# Reading an arginine-rich face: antibody substitutions against the YdaS antitoxin

The target is YdaS, the antitoxin of the YdaST toxin-antitoxin system from Novosphingobium. The site poses a mixed chemical problem. Its arginines call for negative charge, its acidic residues call for hydrogen-bond partners or positive charge, and nonpolar side chains sit between them. A binder has to satisfy all three at once.

Both the structures and the binding outcomes here are computed from modelled complexes, not measured, so whether any of these antibodies really binds is unknown.

Target sequence: MRMDHQTIITDLGGIRALARKLGHNSHTTVQAWFDRNRIPLDRWEEVLGAAKNEGSALSVSDLLPQELRDAAA

Starting antibody, heavy and light variable domains: VH: EVQLVQSGPEVKKPGASIKVSCRASGYTFTSFDITWVRQAPGQGLEWMGWIVPKNGATNSAQKFQGRVTMTTDTSTSTAYMEVRSLRSDDTAVYYCARDNSGYFLPSGIDYWGQGTLVTVSS VL: DIVMTQSPLSLPVTLGQPASISCRSSRGLGSPSSSAYLNWFQQRPGQSPRRLIHNASNRDSGVPDRFSGSGSRTDFTLKISRVEAEDVGVYYCMQFEDPPYTFGQGTKVEIK

Structure prediction before any mutation:
Amino acid sequence: MRMDHQTIITDLGGIRALARKLGHNSHTTVQAWFDRNRIPLDRWEEVLGAAKNEGSALSVSDLLPQELRDAAA
Amino acid sequence: EVQLVQSGPEVKKPGASIKVSCRASGYTFTSFDITWVRQAPGQGLEWMGWIVPKNGATNSAQKFQGRVTMTTDTSTSTAYMEVRSLRSDDTAVYYCARDNSGYFLPSGIDYWGQGTLVTVSS
Amino acid sequence: DIVMTQSPLSLPVTLGQPASISCRSSRGLGSPSSSAYLNWFQQRPGQSPRRLIHNASNRDSGVPDRFSGSGSRTDFTLKISRVEAEDVGVYYCMQFEDPPYTFGQGTKVEIK
Repeated sequence: MRMDHQTIITDLGGIRALARKLGHNSHTTVQAWFDRNRIPLDRWEEVLGAAKNEGSALSVSDLLPQELRDAAA
Repeated sequence: EVQLVQSGPEVKKPGASIKVSCRASGYTFTSFDITWVRQAPGQGLEWMGWIVPKNGATNSAQKFQGRVTMTTDTSTSTAYMEVRSLRSDDTAVYYCARDNSGYFLPSGIDYWGQGTLVTVSS
Repeated sequence: DIVMTQSPLSLPVTLGQPASISCRSSRGLGSPSSSAYLNWFQQRPGQSPRRLIHNASNRDSGVPDRFSGSGSRTDFTLKISRVEAEDVGVYYCMQFEDPPYTFGQGTKVEIK
């Protein structure tokens, strides 16, 4: 399944819910990720950890930009 | 080779508006964001907001919300920032800067324009 | 908002001597598994800011190796190992972890 980062954030419960799962003081960091449609690479580990704690099957390959997935194919 | 070239200095009266342009070259315009920062005379740097050229999304500091509009024209690789209802304390140098904080490996603000002095006086 | 506090605000230094600038954030930047999103800029008199250091400790290309950044979480330092005349200017830290992005007040470096 090929998803952009806005869809991933939505599937993890939305901006505020993901911010809470990550232990953020407010939603503004995740809001910025959503608006830019990009979760920074060095935040992926904590996002994947939060997803795993909620029973999600989210993986590193889901977070890879489409262009990198296409090049790998 | 990355360059951000801004429009020239302007003098405005209180209540007027100003639109500053920022023409980018030397990189793919839609791959990076544009951030606007201002600096009042003798003062420090103040972040105003960013715009994402790829999708038009913006984020502005609360004090500027309602008065600031940021736009881009991707066909000319140019960003614009408009401040309405100018006051004398809006006198500042206004900078655009390339913002790679939305990039895959973010590093913040990396290249700055030359600045645009906007003077607001009665 | 994350408040960035620099000290000192004025730093007269002797040529050839080291200089050290502190930047403290009101909240921790980064995480145990990631670097802090913190830039250091130099602004020479009459010029635009120039980035020296990105992500707390990474020196930009073309920046002399006498500049180094260090620190984590809430405490960050910019060091100049041997100050030269061209280093005169104002130095700013900036966090880009959480909007609104915020700068320290600036540290004016001048030769005494």

Numbering runs sequentially along each chain, so it won't match the usual antibody schemes. On the target, R36, R38 and R43 supply the positive charge, D35 and D42 the nearby negative charge, and A32, P40, L41 and W44 much of the nonpolar surface. In the starting model, heavy D33 and D99 form salt bridges with target R36, and light E97 forms one with target R43. Heavy W50 lies against A32 and R36, while heavy F104 covers L41, W44 and P65.

## Light S35T

The light S35T mutant shows improved predicted binding to the target, and it becomes the best design so far. Position 35 is in CDR-L1, where the original serine only grazes target D42 and R43. In the model, T35 hydrogen-bonds to D42 and rests against it, while its backbone hydrogen-bonds to R43. Neighbouring light S34 gives up its packing against D42. Threonine keeps serine's hydroxyl and adds a methyl group, which probably suits a spot offering both a polar partner and a surface to lean on.

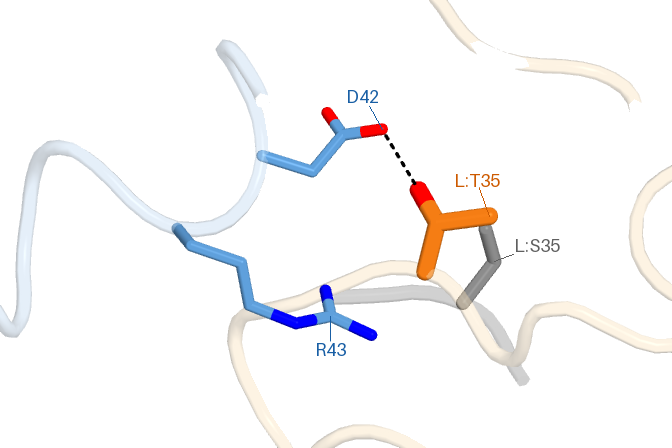
Light S35T beside target D42 and R43, with the old side chain in gray, the new one in orange and the target's residues in blue. Here and below, any dashes link polar atoms that lie close in one sampled model; the text counts only contacts that most of the models share.

## Heavy F104V

Once heavy F104V is made, the binder is predicted to grip the target about as tightly as the best design so far, which stays as it was. This CDR-H3 residue touches target R38, L41 and L68 as phenylalanine, and its backbone pairs with the backbone of L41. V104 keeps the backbone pairing and touches L41, W44 and L68. Both side chains are nonpolar, so the likely reading is that this greasy patch accepts either.

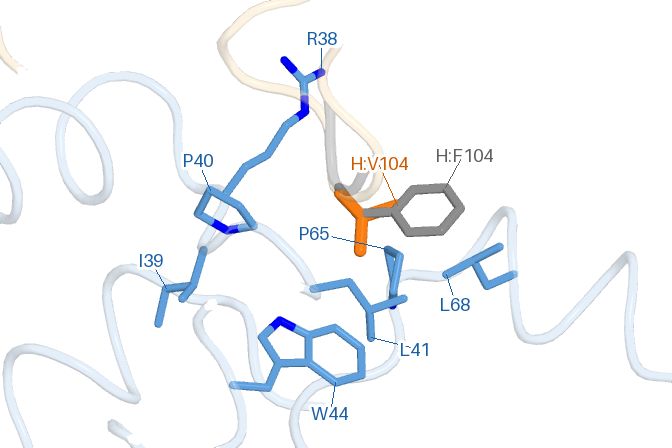
Heavy F104V with target R38, I39, P40, L41, W44, P65 and L68.

## Heavy D33W, heavy N55R, light R27N and light T35I

After heavy D33W, heavy N55R, light R27N and light T35I together, the predicted affinity for the target is far lower, and the best design so far is kept. The model doesn't settle on a reliable placement, so there are no new contacts to read. What is at stake is clear from the old ones: heavy D33's salt bridge with target R36, heavy N55's hydrogen bond to the backbone of D35, and light T35's contacts with D42 and R43. Light R27 only brushes N25. Isoleucine lacks threonine's hydroxyl, but this mutant can't say which substitution does the damage.

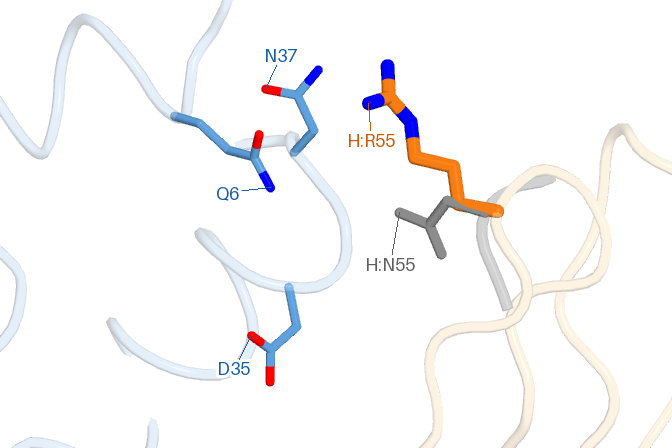
Heavy N55R, laid onto the earlier design's pose, near target Q6, D35 and N37.

## Light E97Q

Relative to the best design so far, light E97Q makes the binder a much poorer predicted binder of the target, so E97 stays. This CDR-L3 glutamate forms a salt bridge with target R43. Glutamine is close to it in size but carries no charge, so the likely problem is the lost attraction to the arginine. The new model is too uncertain to show what replaces it.

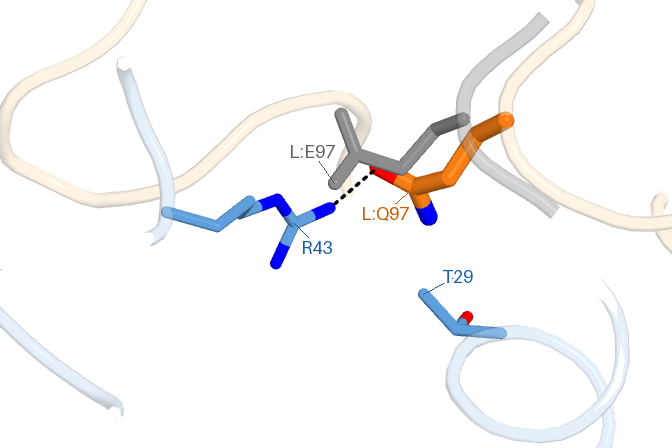
Light E97Q near target T29 and R43.

## Light G30T

With light G30T, the binder is predicted to bind the target less tightly, and the substitution is dropped. G30 lies in CDR-L1 and just reaches target R43; T30 makes no lasting contact of its own. The changes are around it. Light S31 gains a hydrogen bond to D42, and S31 and S33 both settle against that residue. In exchange, light S34 and the backbone of T35 lose their hydrogen bonds to R43, and light Y37 leaves P40. A side chain larger than glycine's probably disturbs a loop that was already well placed.

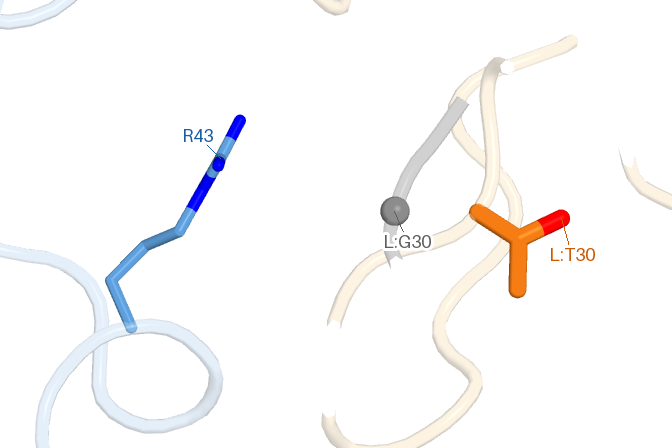
Light G30T near target R43.

## Heavy D33W

The heavy D33W mutant shows much reduced predicted binding to the target, and D33 is retained. Here the CDR-H1 substitution from the earlier four-part mutant stands alone, and on its own it is enough for a large predicted loss. Tryptophan is bulky and uncharged, so it can't replace aspartate's salt bridge with target R36. That is the probable reason, though the new pose is again unreliable.

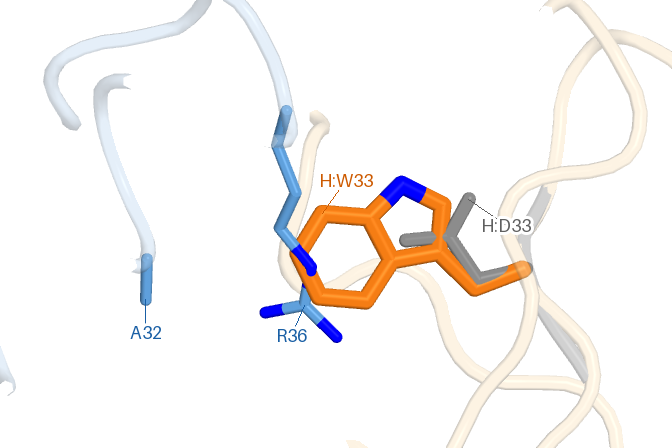
Heavy D33W, laid onto the earlier design's pose, near target A32 and R36.

## Heavy G102L

Once heavy G102L is made, the binder is predicted to hold the target about as tightly as the best design so far does, and the best design doesn't change. In CDR-H3, G102 lightly meets target R36 and R38, while L102 has no lasting contact. The loop trades partners around it. Heavy D33 gains a salt bridge with R38, S101 gains a hydrogen bond to R38, and Y103 takes over the backbone pairing with L41 from F104. Heavy L105 and P106 lose their contacts with L41 and P40. These gains and losses plausibly offset each other.

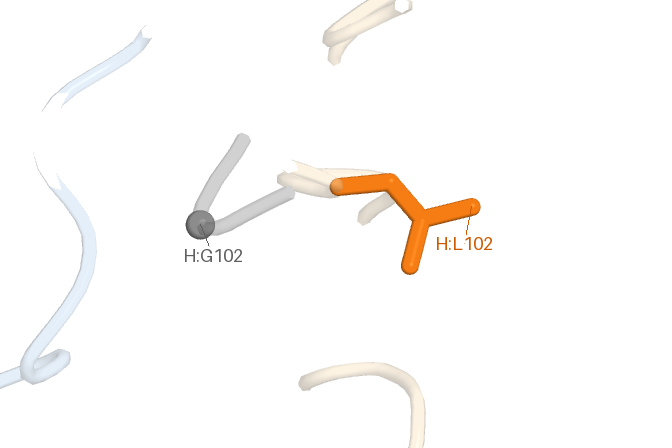
Heavy G102L, with the old binder laid onto the new pose; no target residue is close enough to be drawn.

## Light D98N

After light D98N, the predicted affinity for the target is lower, and D98 stays. This CDR-L3 residue hydrogen-bonds to target T28 and T29 and to the backbone of T29, and asparagine keeps all of those bonds in the model. The backbone of light E97 even gains one to T29, while heavy A57 loses its contact with D35. The contacts don't really explain the drop.

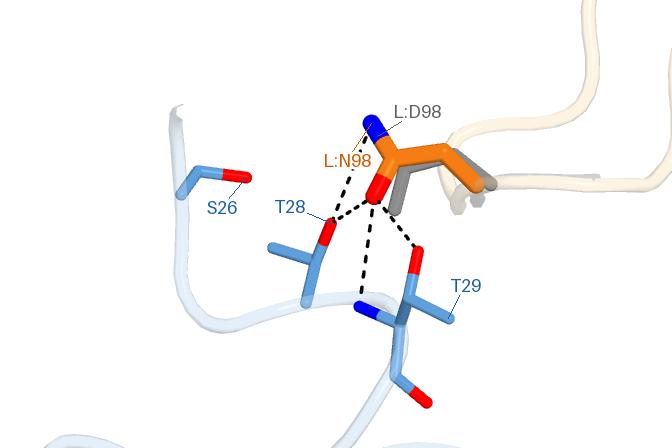
Light D98N near target S26, T28 and T29.

## Heavy P106K, light R27N, light S34R and light D98S

Relative to the best design so far, heavy P106K, light R27N, light S34R and light D98S together make the binder a far poorer predicted binder of the target. None is carried forward. They put at risk heavy P106's contact with target P40, light S34's hydrogen bond to R43, and D98's bonds to T28 and T29. S34R also places a positive charge where the partner is an arginine, which is unpromising. The pose is unreliable and the loss can't be assigned to one substitution.

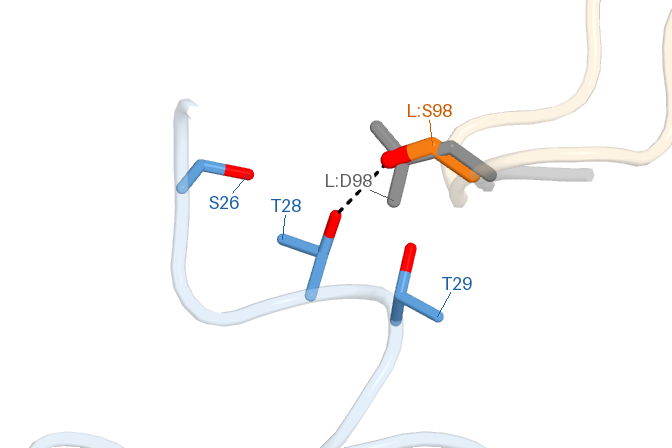
Light D98S near target S26, T28 and T29.

## Light E97M

With light E97M, the binder is predicted to bind the target far less tightly, and E97 is kept once more. Methionine, like glutamine, has no negative charge to offer target R43. Polar or nonpolar, both neutral replacements give a large predicted loss, which points to charge as what matters here. No dependable new contacts are available to test that idea.

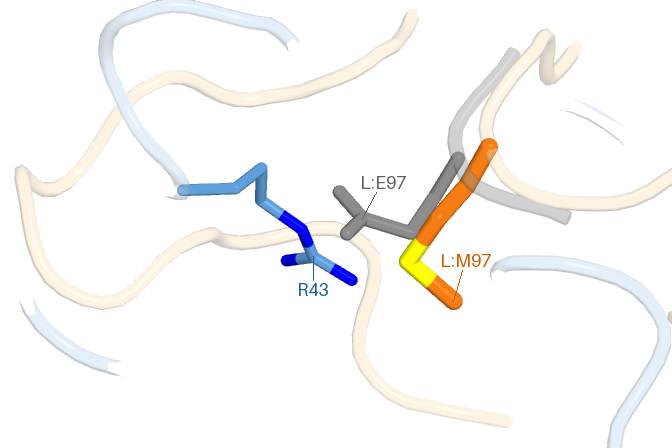
Light E97M near target R43.

## Heavy V52T, heavy S101G, heavy P106Y and light F96D

The mutant with heavy V52T, heavy S101G, heavy P106Y and light F96D shows much reduced predicted binding to the target, so the best design so far stands. Before the change, heavy V52 lies against target R36, P106 touches P40, S101 only skims R36, and light F96 has no lasting contact. The new placement is unreliable, and nothing separates the four contributions.

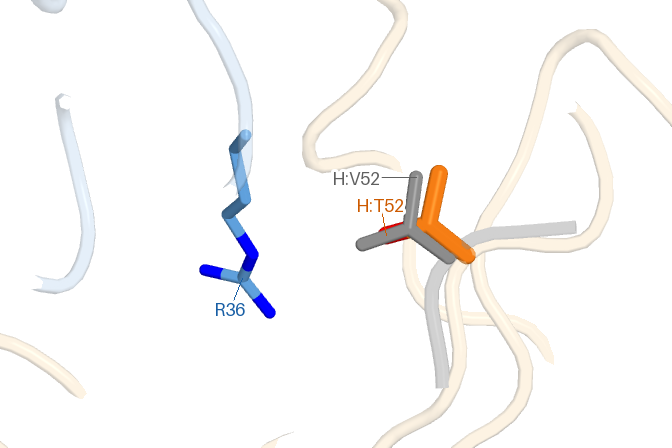
Heavy V52T, laid onto the earlier design's pose, near target R36.

## Heavy W50Y, light R27S, light Y37P and light D98E

Once heavy W50Y, light R27S, light Y37P and light D98E are made, the binder is predicted to grip the target far more loosely than the best design so far, which is retained. Heavy W50 had covered target A32 and R36, light Y37 had covered P40 and R43, and light D98 had bonded to T28 and T29. Proline removes the aromatic ring at light 37, but with four simultaneous changes and no trustworthy pose, the cause stays open.

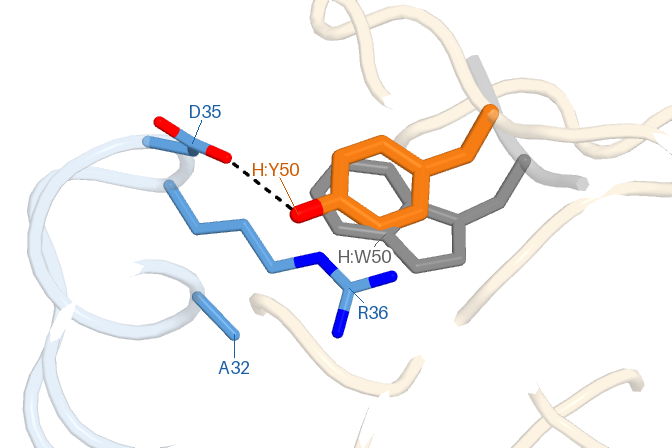
Heavy W50Y near target A32, D35 and R36.

## Heavy W50F

After heavy W50F, the predicted affinity for the target is far higher, and this mutant becomes the best design so far. In CDR-H2, F50 still covers target A32 and R36 and now reaches D35 too. Nearby, heavy N59 gains a hydrogen bond to D35, S101 rests on R36, and the backbone of G102 hydrogen-bonds to R38. Phenylalanine is smaller than tryptophan but still aromatic and nonpolar, which may let the surrounding residues approach better.

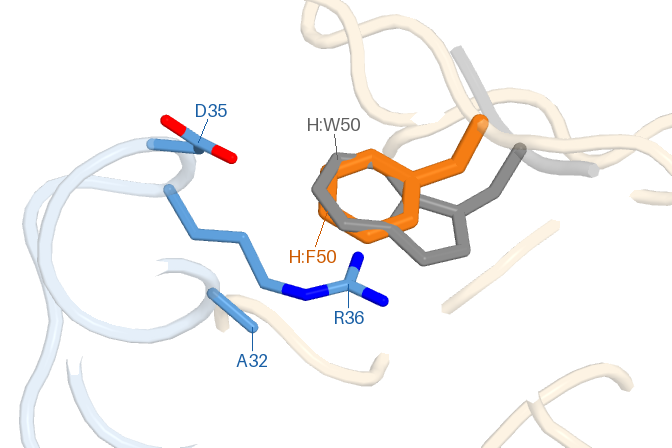
Heavy W50F with target A32, D35 and R36.

## Heavy K54S, heavy S101W, heavy G102A and light Y37R

Relative to the best design so far, heavy K54S, heavy S101W, heavy G102A and light Y37R together make the binder a better predicted binder of the target, and all four are carried forward. Heavy W101 spreads over target R36, R38 and P40, with hydrogen bonds to R38 from both its backbone and its side chain. Light R37 keeps contact with P40 and forms a salt bridge with D42, though it sits close to the like charge of R43. Heavy S54 has no lasting contact, as K54 had none, and A102 just meets R38.

Around them, heavy D33 adds a salt bridge with R38, and Y103 reaches M3 and takes over the backbone pairing with L41 as F104 withdraws from L41 and P65. W101 and R37 make the most visible new contacts, but no mutant isolates their effects.

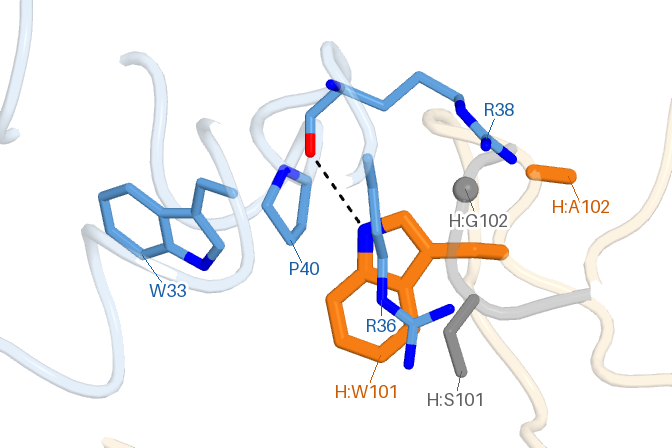
Heavy S101W and heavy G102A with target W33, R36, R38 and P40.

## Heavy T58K, light R27D, light P99H and light Y101W

With heavy T58K, light R27D, light P99H and light Y101W, the binder is predicted to bind the target far less tightly, and none is kept. Light D27 does gain a hydrogen bond to target N25. However, light W101 loses Y101's hydrogen bond to R36, and H99 touches A32 but no longer T28. Further away, heavy F50 leaves A32, Y103 leaves M3, and the backbone of light T35 loses its bond to D42, while heavy F104 regains L41. The losses outnumber the gains, but they can't be divided among the substitutions.

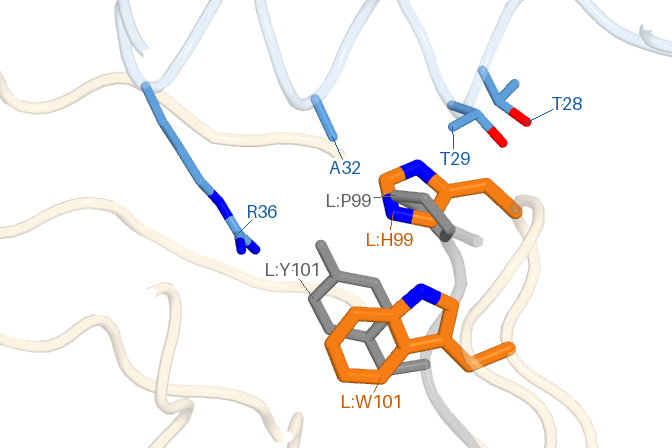
Light P99H and light Y101W near target T28, T29, A32 and R36.

## Heavy F50Y

The heavy F50Y mutant shows reduced predicted binding to the target, and F50 stays. Y50 gains a hydrogen bond to target D35 and still covers D35 and R36, but it loses A32. Heavy N59 also loses its hydrogen bond to D35, D33 its salt bridge with R38, and Y103 its contact with M3. The added hydroxyl makes the ring more polar, which probably suits the contact with A32 less well.

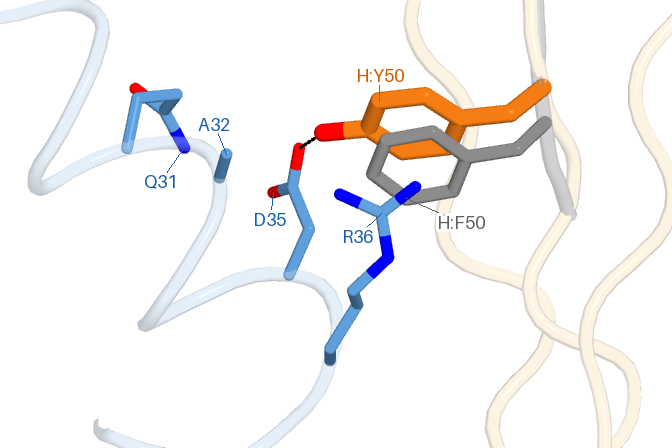
Heavy F50Y with target Q31, A32, D35 and R36.

## Heavy D33N

Once heavy D33N is made, the binder is predicted to grip the target more loosely than the best design so far, so D33 stays. The aspartate forms salt bridges with both target R36 and R38; N33 only skims R36, and heavy Y103 loses M3. Asparagine is similar in size but neutral, so the missing charge is the likely reason, in line with D33W.

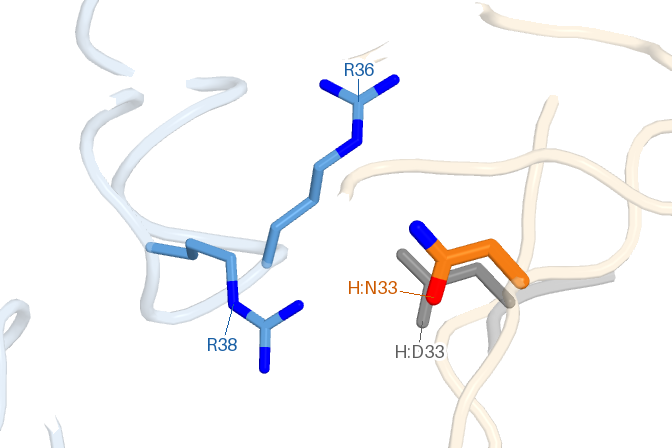
Heavy D33N near target R36 and R38.

## The final design

The best design overall is the one that carries light S35T, heavy W50F, and the group heavy K54S, heavy S101W, heavy G102A and light Y37R. It is predicted to bind far better than the starting antibody, with a confidently modelled interface.

Final antibody, heavy and light variable domains: VH: EVQLVQSGPEVKKPGASIKVSCRASGYTFTSFDITWVRQAPGQGLEWMGFIVPSNGATNSAQKFQGRVTMTTDTSTSTAYMEVRSLRSDDTAVYYCARDNWAYFLPSGIDYWGQGTLVTVSS VL: DIVMTQSPLSLPVTLGQPASISCRSSRGLGSPSSTARLNWFQQRPGQSPRRLIHNASNRDSGVPDRFSGSGSRTDFTLKISRVEAEDVGVYYCMQFEDPPYTFGQGTKVEIK

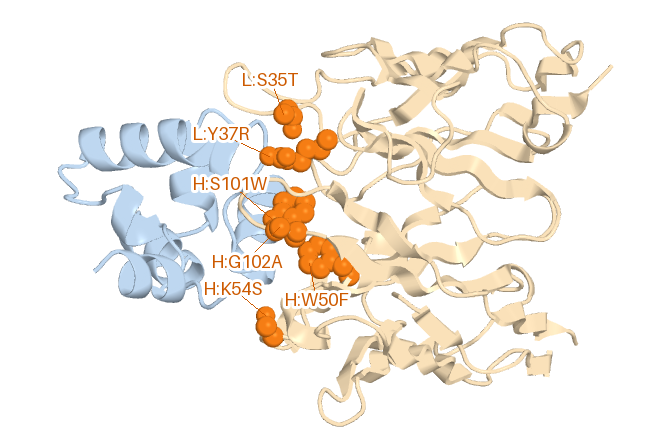
The whole final complex, with the target in pale blue, the binder in pale orange and the side chains that differ from the start as orange spheres.

## What this target wants from a binder

The predictions favor negative charge facing the target's arginines. Heavy 33 wants aspartate for R36 and R38, and light 97 wants glutamate for R43; every neutral replacement tried alone at either position is predicted to cost binding. Heavy D99, never varied, makes another salt bridge with R36. Light 98 also favors aspartate over asparagine, though the contacts don't show why.

Heavy 50 wants a nonpolar aromatic side chain beside A32, D35 and R36. Phenylalanine is predicted to do better there than either tryptophan or tyrosine. Light 35 favors threonine over serine next to D42, and light 30 favors glycine over threonine.

Heavy W101 over R36, R38 and P40, and light R37 paired with D42, look like useful contacts, but they arrived together with two other substitutions, so their separate value is unproven. Heavy 104 tolerates phenylalanine or valine, and heavy 102 tolerated leucine in place of glycine before the later changes.

The things to avoid are neutralizing the acids that face arginines, adding a hydroxyl to the ring at heavy 50, and adding bulk at light 30. Heavy V52, N55 and P106 and light P99 and Y101 also make contacts worth preserving, but they were changed only within losing groups, so that advice is more tentative.